An arginine on a strand of the target, a glycine cleavage system transcriptional repressor from Gammaproteobacteria, lay among acidic and nonpolar side chains at the site occupied by a two-helix minibinder. All structures and effects on binding described here were computed, and none was measured.

Target sequence: MPQYLVLTAMGSDRTGCVSELTKLASECECNILDSRMAIFGSEFTFIMLLTGDTRAINKIEMKIPQLAHSLDLITMMKRTSGHRTFDLVKHYRAEYSGIDQPGILKAMTAFFATRKIDISSLKSKIDPKTNHMSANILFALTEKISIDELEYDFLELCQQTDVQGFIIKANANLLQ

Starting binder sequence: SEEYRAKIRKGIEVVQMYMDQINDEIAARSLTGDLSPENREEISRLRQFYDVLELFLKWLKSQL

In silico complex, binder last:
């Protein structure tokens, strides 16, 4: 059974960091499934998803702290099942916009209500000169409801009601 | 040490900025109307990375 390890890191000198971590992963017989980096001035952060058998993942997990120290990185590692759930309850923000038509808000609130999803906030605006409307809905999901399936259904609803929309992550501070 | 705490504060800023970029990317990909499995998988991966960075952010804040 493959094991999964997520490595997150931040530092101020990205020279050679990915190559050194890639080299270590190969030496430990791990594979890098995905790696992303963001850079802001001289600072950076990155995330790397690793897979391997139990021995390989144990080995790289043991070796990363010393390599990170030599690279002046601050790191965190987390074992995962390959599934994307780390908290029991996750918070999201649905946004939609378009030309206002009767029944859009009713359809949107019914969408969440029929799925027994609790809405913590709903805000909408209509520009009376252009009749353009925009709205956002804050909500939370437990593990019983797949966000990927919900988003697919939400986007279909947006198409049916002639609006454009998306669902993004909400941070906990925005829900209060 | 104060040097360590300054590094942690900078990391909090960078990680938060990356989390915001991930949300922008999810929104942009959603607005294309592309419902293909490839696009859906990318959005799902972006959510996974957001969740991990959120844990990292909480850990960084706990170091102050």
């Amino acid at each position: 059974m493959p094991q999964y390890l997520v490595l997150t890191a931040m530092g101020s000198d990205r020279t050679g960091c990915v190559s050194e971590l890639t080299k270590l992963a190969s030496e430990c017989e791990c594979n890098i499934l995905d790696s992303r980096m963001a850079i802001f001035g001289s600072e950076f952060t990155f995330i790397m998803l690793l897979t391997g058998d139990t021995r390989a993942i144990n080995k790289i997990e043991m070796k990363i702290p010393q390599l990170a120290h030599s690279l002046d990185l601050i790191t965190m590692m987390k074992r995962t099942s390959g599934h994307r759930t780390f908290d029991l309850v996750k918070h999201y923000r649905a946004e939609y916009s378009g030309i206002d038509q009767p029944g859009i808000l009713k359809a949107m609130t019914a969408f969440f209500a029929t799925r027994k999803i609790d809405i913590s906030s709903l805000k909408s605006k209509i520009d009376p000169k252009t009749n353009h409307m925009s709205a956002n809905i804050l909500f939370a999901l437990t593990e019983k409801i797949s966000i990927d399936e919900l988003e697919y259904d939400f986007l279909e609803l947006c198409q049916q009601t002639d609006v454009q929309g998306f669902i993004i992550k909400a941070n906990a501070n925005l829900l209060q | 040490s104060e040097e360590y705490r300054a590094k942690i504060r900078k990391g909090i800023e960078v990680v938060q900025m990356y989390m915001d970029q991930i949300n922008d990317e999810i929104a942009a990909r959603s607005l294309t109307g592309d419902l293909s499995p490839e696009n859906r998988e990318e959005i799902s991966r972006l959510r996974q990375f957001y969740d991990v960075l959120e844990l990292f952010l909480k850990w960084l804040k706990s170091q102050l």

Each design was made by editing the incumbent, the best binder up to that point, and was compared with it.

Design 1, R47K with F49Y in helix 2, left computed binding about level. Lys47 kept the arginine's salt bridges to target Asp148 and Glu151, while Tyr49 packed much as the phenylalanine had and added a hydrogen bond to target Asp34. Neither conservative edit was retained.

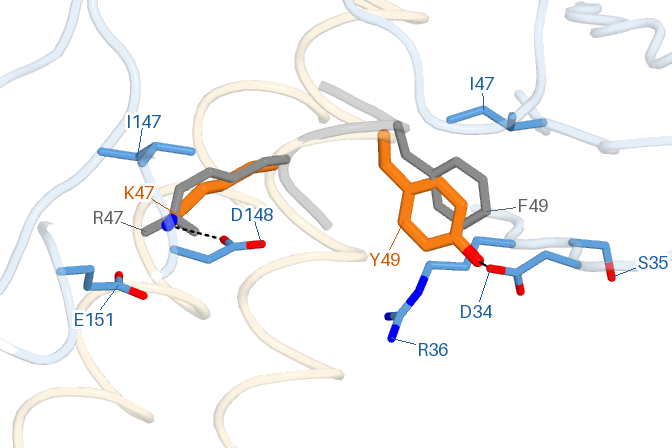
R47K and F49Y near target Asp34, Arg36, Asp148 and Glu151, with old side chains gray, new ones orange and target residues blue. Each close-up shows one of several predicted models, with close polar atoms joined by dashes; the text counts only contacts that most of the models share.

K7F and S44W, in design 2, underperformed in silico. Binder Lys7 had paired with target Asp72, and Ser44 had hydrogen-bonded to target Asp148. Aromatic rings could have cost either polar interaction, but the complex was too uncertain to show where they sat.

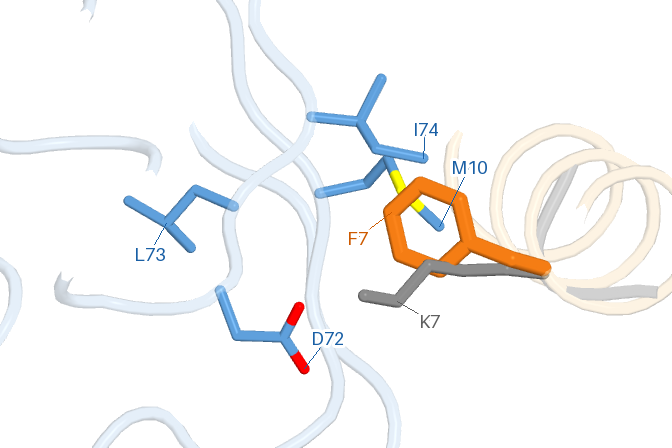
K7F, overlaid on the earlier pose, near target Asp72 and Ile74.

Design 3 combined K7R, L31S and F49D, with little effect on the modelled interaction. Arg7 preserved the pairing with target Asp72, whereas Ser31 largely withdrew from target Phe166. Asp49 traded the ring for salt bridges to target Arg36 and Arg84, so gains may have offset losses.

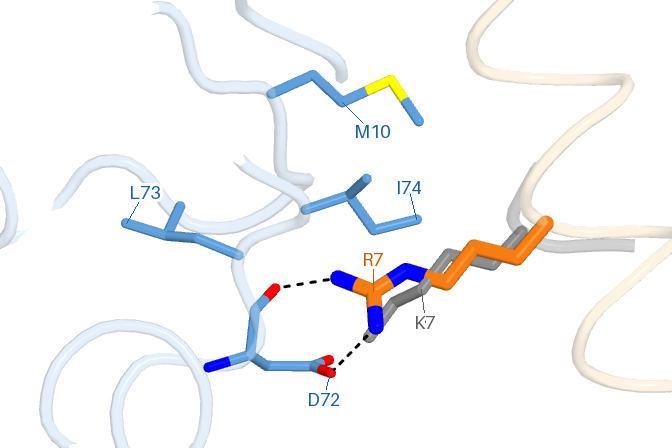
K7R beside target Asp72 and Ile74.

With Q21R, I26V and F56Y, design 4 was computed to be neutral. Arg21 reached target Phe40, and the smaller Val26 still touched target Ile168. Tyr56 stayed against target Thr8, Met10 and Met76, and its new hydrogen bond to the Ile74 backbone brought no evident advantage.

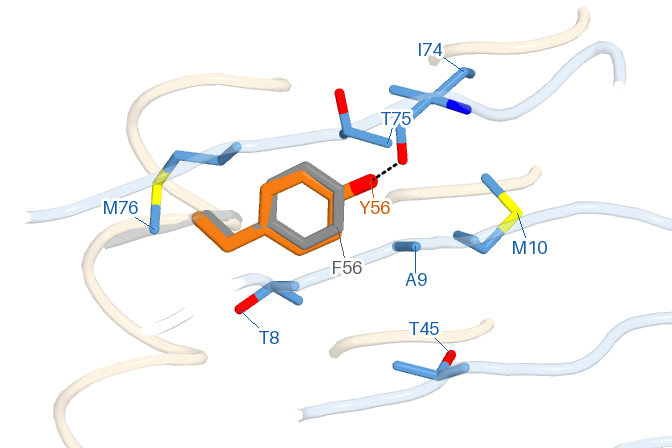
F56Y among target Thr8, Met10, Ile74 and Met76.

V52T and E54Q (design 5) performed like the incumbent in silico. The more polar Thr52 kept target Val6 but lost Thr8 and Ile47. Gln54 removed a negative charge near target Asp87, possibly compensating.

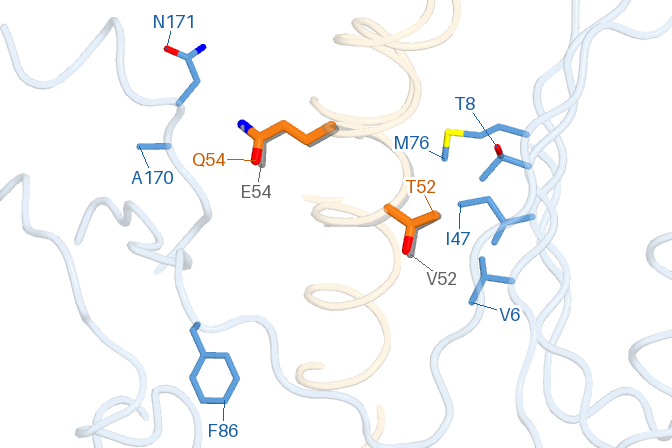
V52T and E54Q with target Val6, Thr8, Ile47 and Asn171.

Design 6, K7W with R45K, scarcely moved computed binding. Trp7 exchanged the salt bridge to target Asp72 for packing on Met10 and Gly11, and Lys45 left target Asp34 for Leu49. This tolerance of a ring at position 7 hinted that S44W had been the liability in design 2.

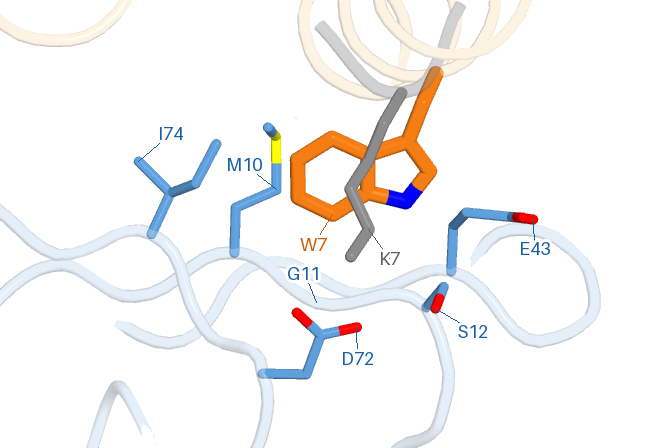
K7W near target Met10, Gly11, Asp72 and Ile74.

M17L and V52Y strengthened the modelled interaction in design 7. Leu17, in helix 1, packed on target Phe40 as the methionine had. In helix 2, Tyr52 gave up the valine's contacts with target Thr8 and Ile47 but kept Val6 and reached Phe86. An aromatic partner for that loop residue plausibly helped, although neither edit was tested alone. Both entered the incumbent.

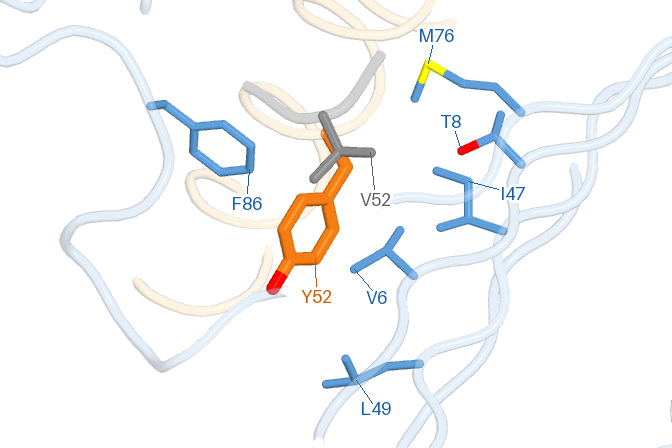
V52Y with target Val6, Thr8, Ile47 and Phe86.

Design 8 added Y18L and R47Q, and computed binding went up. Leu18 lost the tyrosine's contact with target Phe40 but gained Arg36 and Phe46, perhaps because a smaller side chain lay more easily against the strands. Gln47 replaced the salt bridges to target Asp148 and Glu151 with a hydrogen bond to Glu151. The pair was carried forward.

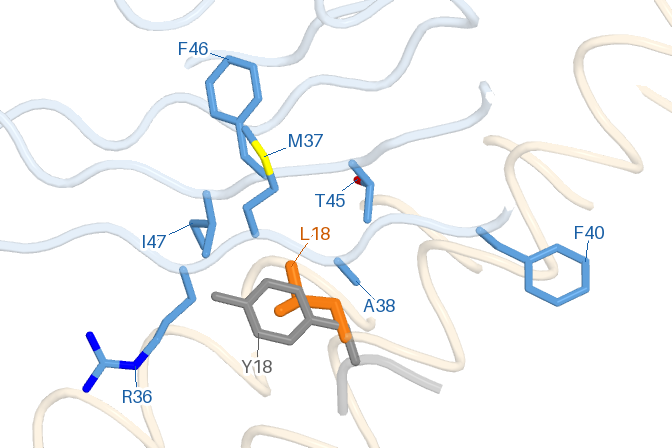
Y18L against target Arg36, Met37, Ala38, Thr45 and Phe46.

I43K with F49E, design 9, was computed to be strongly unfavorable. Lys43 formed a salt bridge to target Glu151, which the isoleucine had only grazed. Glu49 paired with target Arg36, but shed much of the phenylalanine's packing and brought its charge close to Asp34. That repulsion was a possible cause, since the shorter Asp49 of design 3 had not shown it.

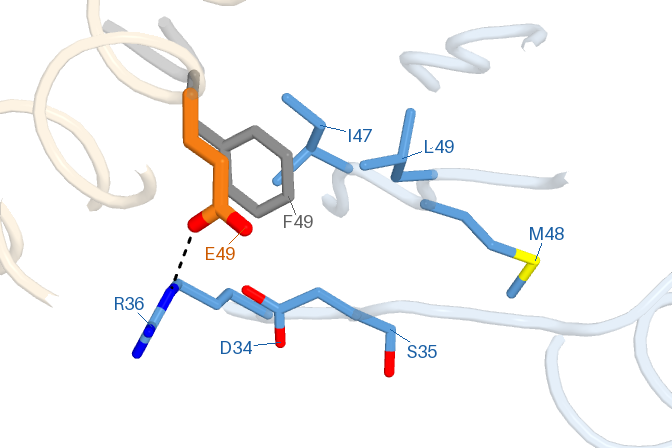
F49E near target Asp34, Arg36 and Ile47.

Under Q16L and L53S, the modelled interaction of design 10 got weaker. Position 16 had little contact with the target before or after. Binder Leu53 had rested on target Ile47, which the small, polar serine hardly reached, making lost nonpolar packing the likelier explanation.

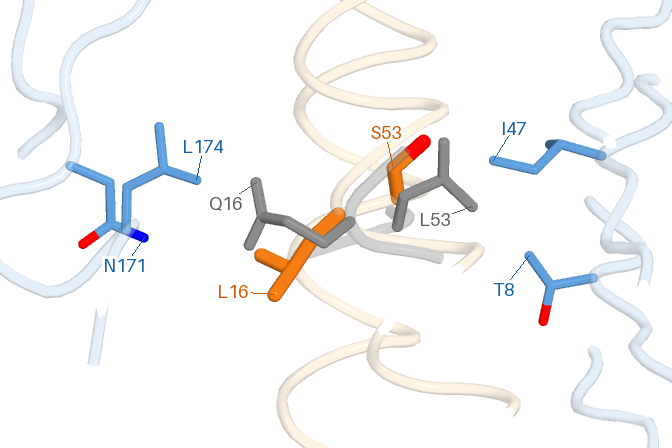
L53S and Q16L with target Ile47 and Asn171.

Design 11, E25D and D51E, matched the incumbent in silico. Asp25 maintained the salt bridge to target Arg36. The longer Glu51 still paired with target Lys90, though no longer with Arg84 or Lys169, suggesting that the full set of charge pairs was dispensable.

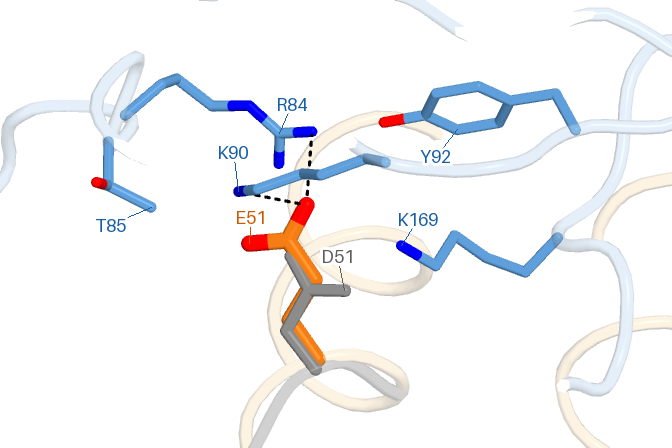
D51E near target Arg84, Lys90 and Lys169.

E3A, F49E and L55E sent computed binding sharply down in design 12. Position 3 remained without a stable partner, and Glu55 gained a salt bridge to target Lys78, but Glu49 again sat near target Asp34. The binder shifted, and its Ala27 and Leu31 came off target Phe166. Recurrence of a large loss implicated F49E without isolating it.

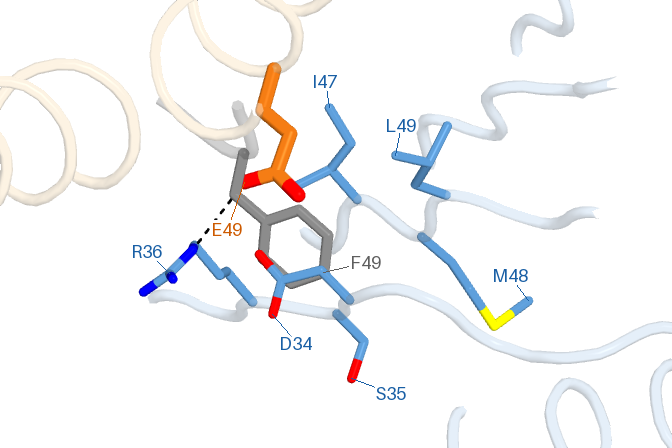
F49E with target Asp34, Arg36 and Ile47.

Design 13 carried L17W and I22W in helix 1 and underperformed by a wide margin in silico. Trp17 contacted target Phe40 in place of Ala38, while Trp22 packed on target Arg36 and Ile47 where the isoleucine had made little contact. Binder Val14 lost target Ala38 and Phe44, so the bulky rings may have unseated the helix.

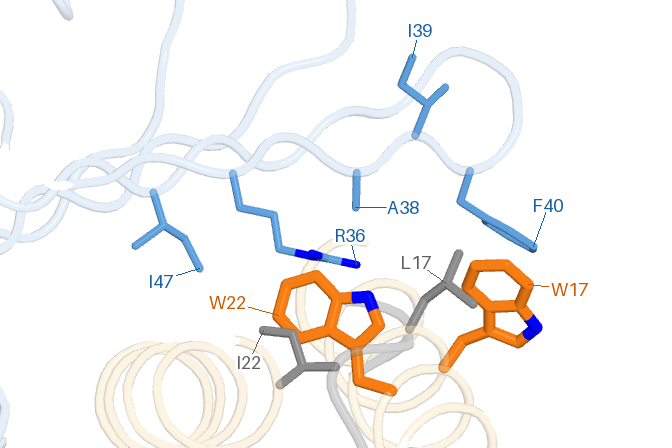
L17W and I22W near target Arg36, Ala38, Phe40 and Ile47.

L18G with E42R (design 14) was computed to make little difference. Glycine surrendered nearly all of the leucine's packing on the strands. Arg42 reversed the glutamate's relationships, attracting target Asp34 and facing the like charge of Arg36. The contacts did not explain why so much packing could be spared.

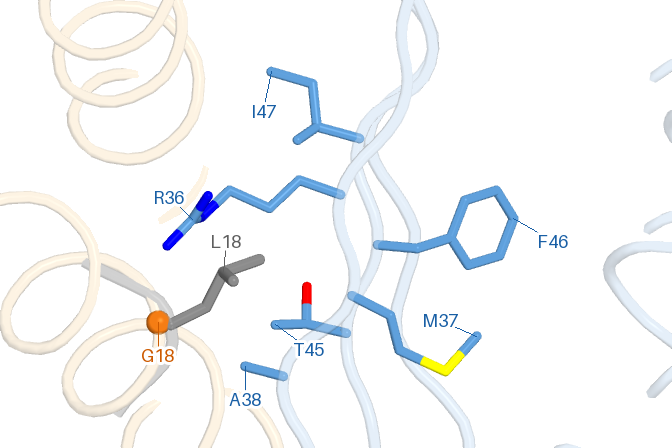
L18G opposite target Arg36, Ala38 and Thr45.

For design 15, L18F and Q48E, computed binding went down. Phe18 covered much the same surface as the leucine, but binder Val14 and Leu17 lost target Ala38, consistent with crowding by a six-membered ring. Glu48 touched target Arg84 and lacked the glutamine's hydrogen bond to the target Gly82 backbone. Either edit could have been responsible.

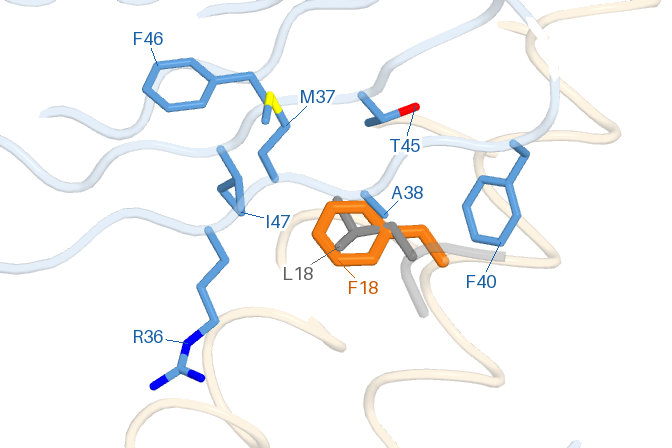
L18F against target Arg36, Ala38, Thr45 and Ile47.

S30N and D51T left the modelled interaction essentially unchanged in design 16. Asn30 stayed on target Phe166 and added a hydrogen bond to the Ile167 backbone. Thr51 replaced the aspartate's salt bridges with a hydrogen bond to target Lys169, again suggesting latitude at that position.

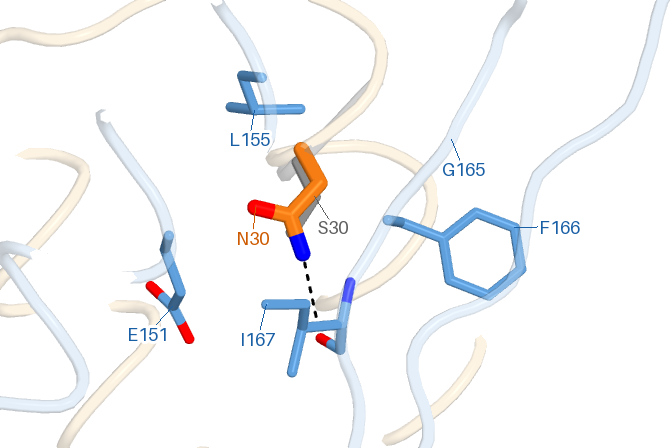
S30N beside target Phe166 and Ile167.

Design 17, Y4L with Y50T, was on a par with the incumbent in silico. Like the tyrosine, Leu4 only brushed target Ile74. Thr50 still packed on target Lys169, a contact that apparently did not require a ring.

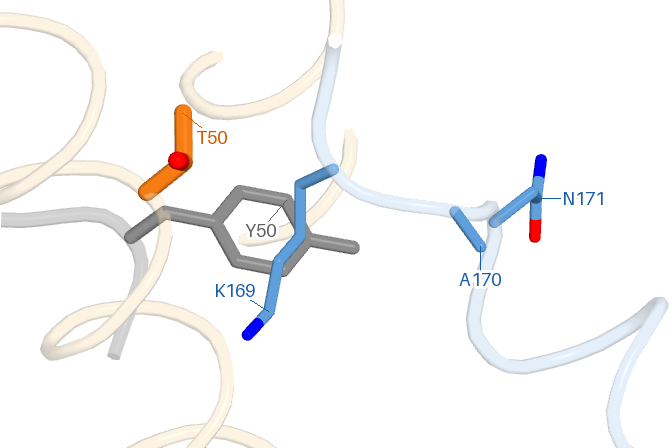
Y50T near target Lys169 and Ala170.

L18H and Q47R were computed to be favorable in design 18. His18 hydrogen-bonded to target Arg36 and Thr45 while packing on Ala38 and Phe40, a plausible fit for this partly polar surface. The restored Arg47 regained its salt bridges to target Asp148 and Glu151, suggesting that the gain in design 8 had owed more to Y18L than to R47Q. This design became the incumbent.

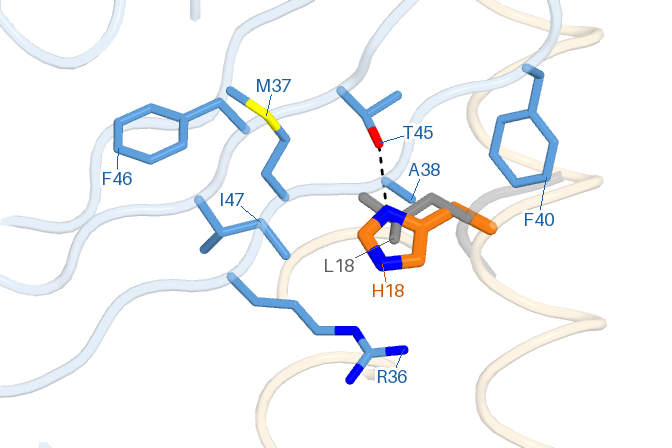
L18H with target Arg36, Ala38, Phe40 and Thr45.

Design 19, with H18K, R45E and Y50W, outperformed the incumbent in silico. Lys18 lost the histidine's hydrogen bonds and packed only on target Ala38. Glu45 formed a salt bridge and a backbone hydrogen bond with target Arg36, replacing the arginine's pairing with Asp34. Trp50 lay on target Lys169 and Ala170, without the tyrosine's hydrogen bond to the latter's backbone, and binder Tyr52 gained a hydrogen bond to target Asp34. The new engagement of Arg36 may have contributed, but the edits were not separated. All were retained.

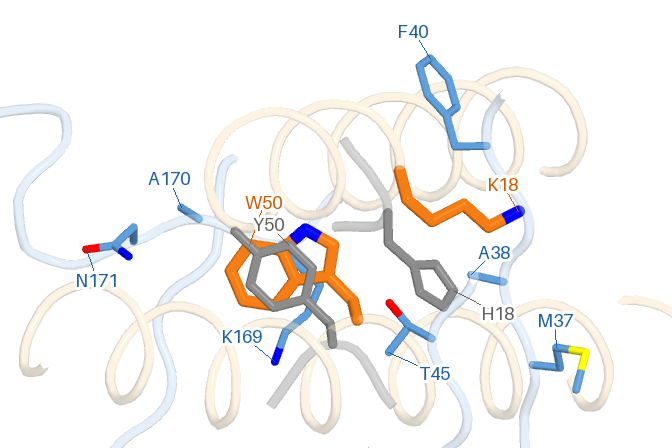
H18K and Y50W with target Ala38, Lys169 and Ala170.

Design 19 was the best overall, with a confidently modelled interface and predicted binding far above that of the start. Its net edits were M17L, Y18K, R45E, Y50W and V52Y.

Final binder sequence: SEEYRAKIRKGIEVVQLKMDQINDEIAARSLTGDLSPENREEISELRQFWDYLELFLKWLKSQL

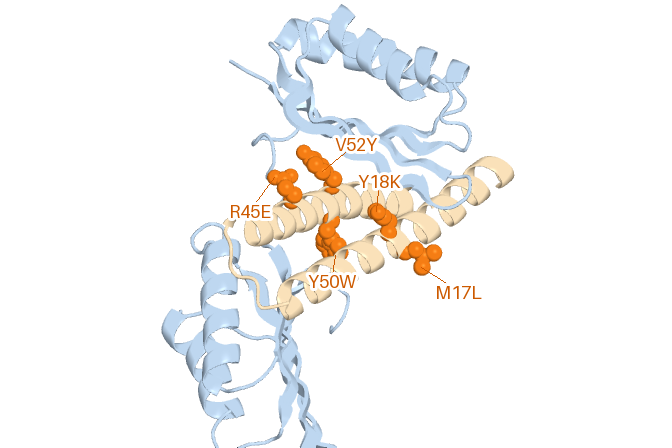
The final complex, with the target pale blue, the binder pale orange and side chains differing from the start as orange spheres.

Taken together, the predictions favored a nonpolar or aromatic face on helix 2, with binder Phe49, Tyr52, Leu53, Leu55, Phe56 and Trp59 covering the target surface around Val6, Arg36, Ile47, Ile74, Met76 and Phe86. Binder Val14 and Leu17 met target Phe40, while Asn23, Ile26, Ala27 and Leu31 lay along the target strand from Phe166 to Lys169, although several of these were never varied. Around this packing, the favored design matched charges: binder Glu45 with target Arg36, Arg47 with target Asp148 and Glu151, Asp51 with target Lys90 and Lys169, and Lys7 with target Asp72. Positions 7, 47, 50 and 51 nevertheless accepted quite different side chains, and leucine, histidine and lysine each featured in a predicted gain at position 18.

The predictions disfavored designs with glutamate at binder position 49 or tryptophans at 17 and 22 most strongly. Designs with serine at 53, tryptophan at 44, or phenylalanine at 18 alongside glutamate at 48 were also disfavored. Because every design combined edits, the role of any single side chain remained an inference.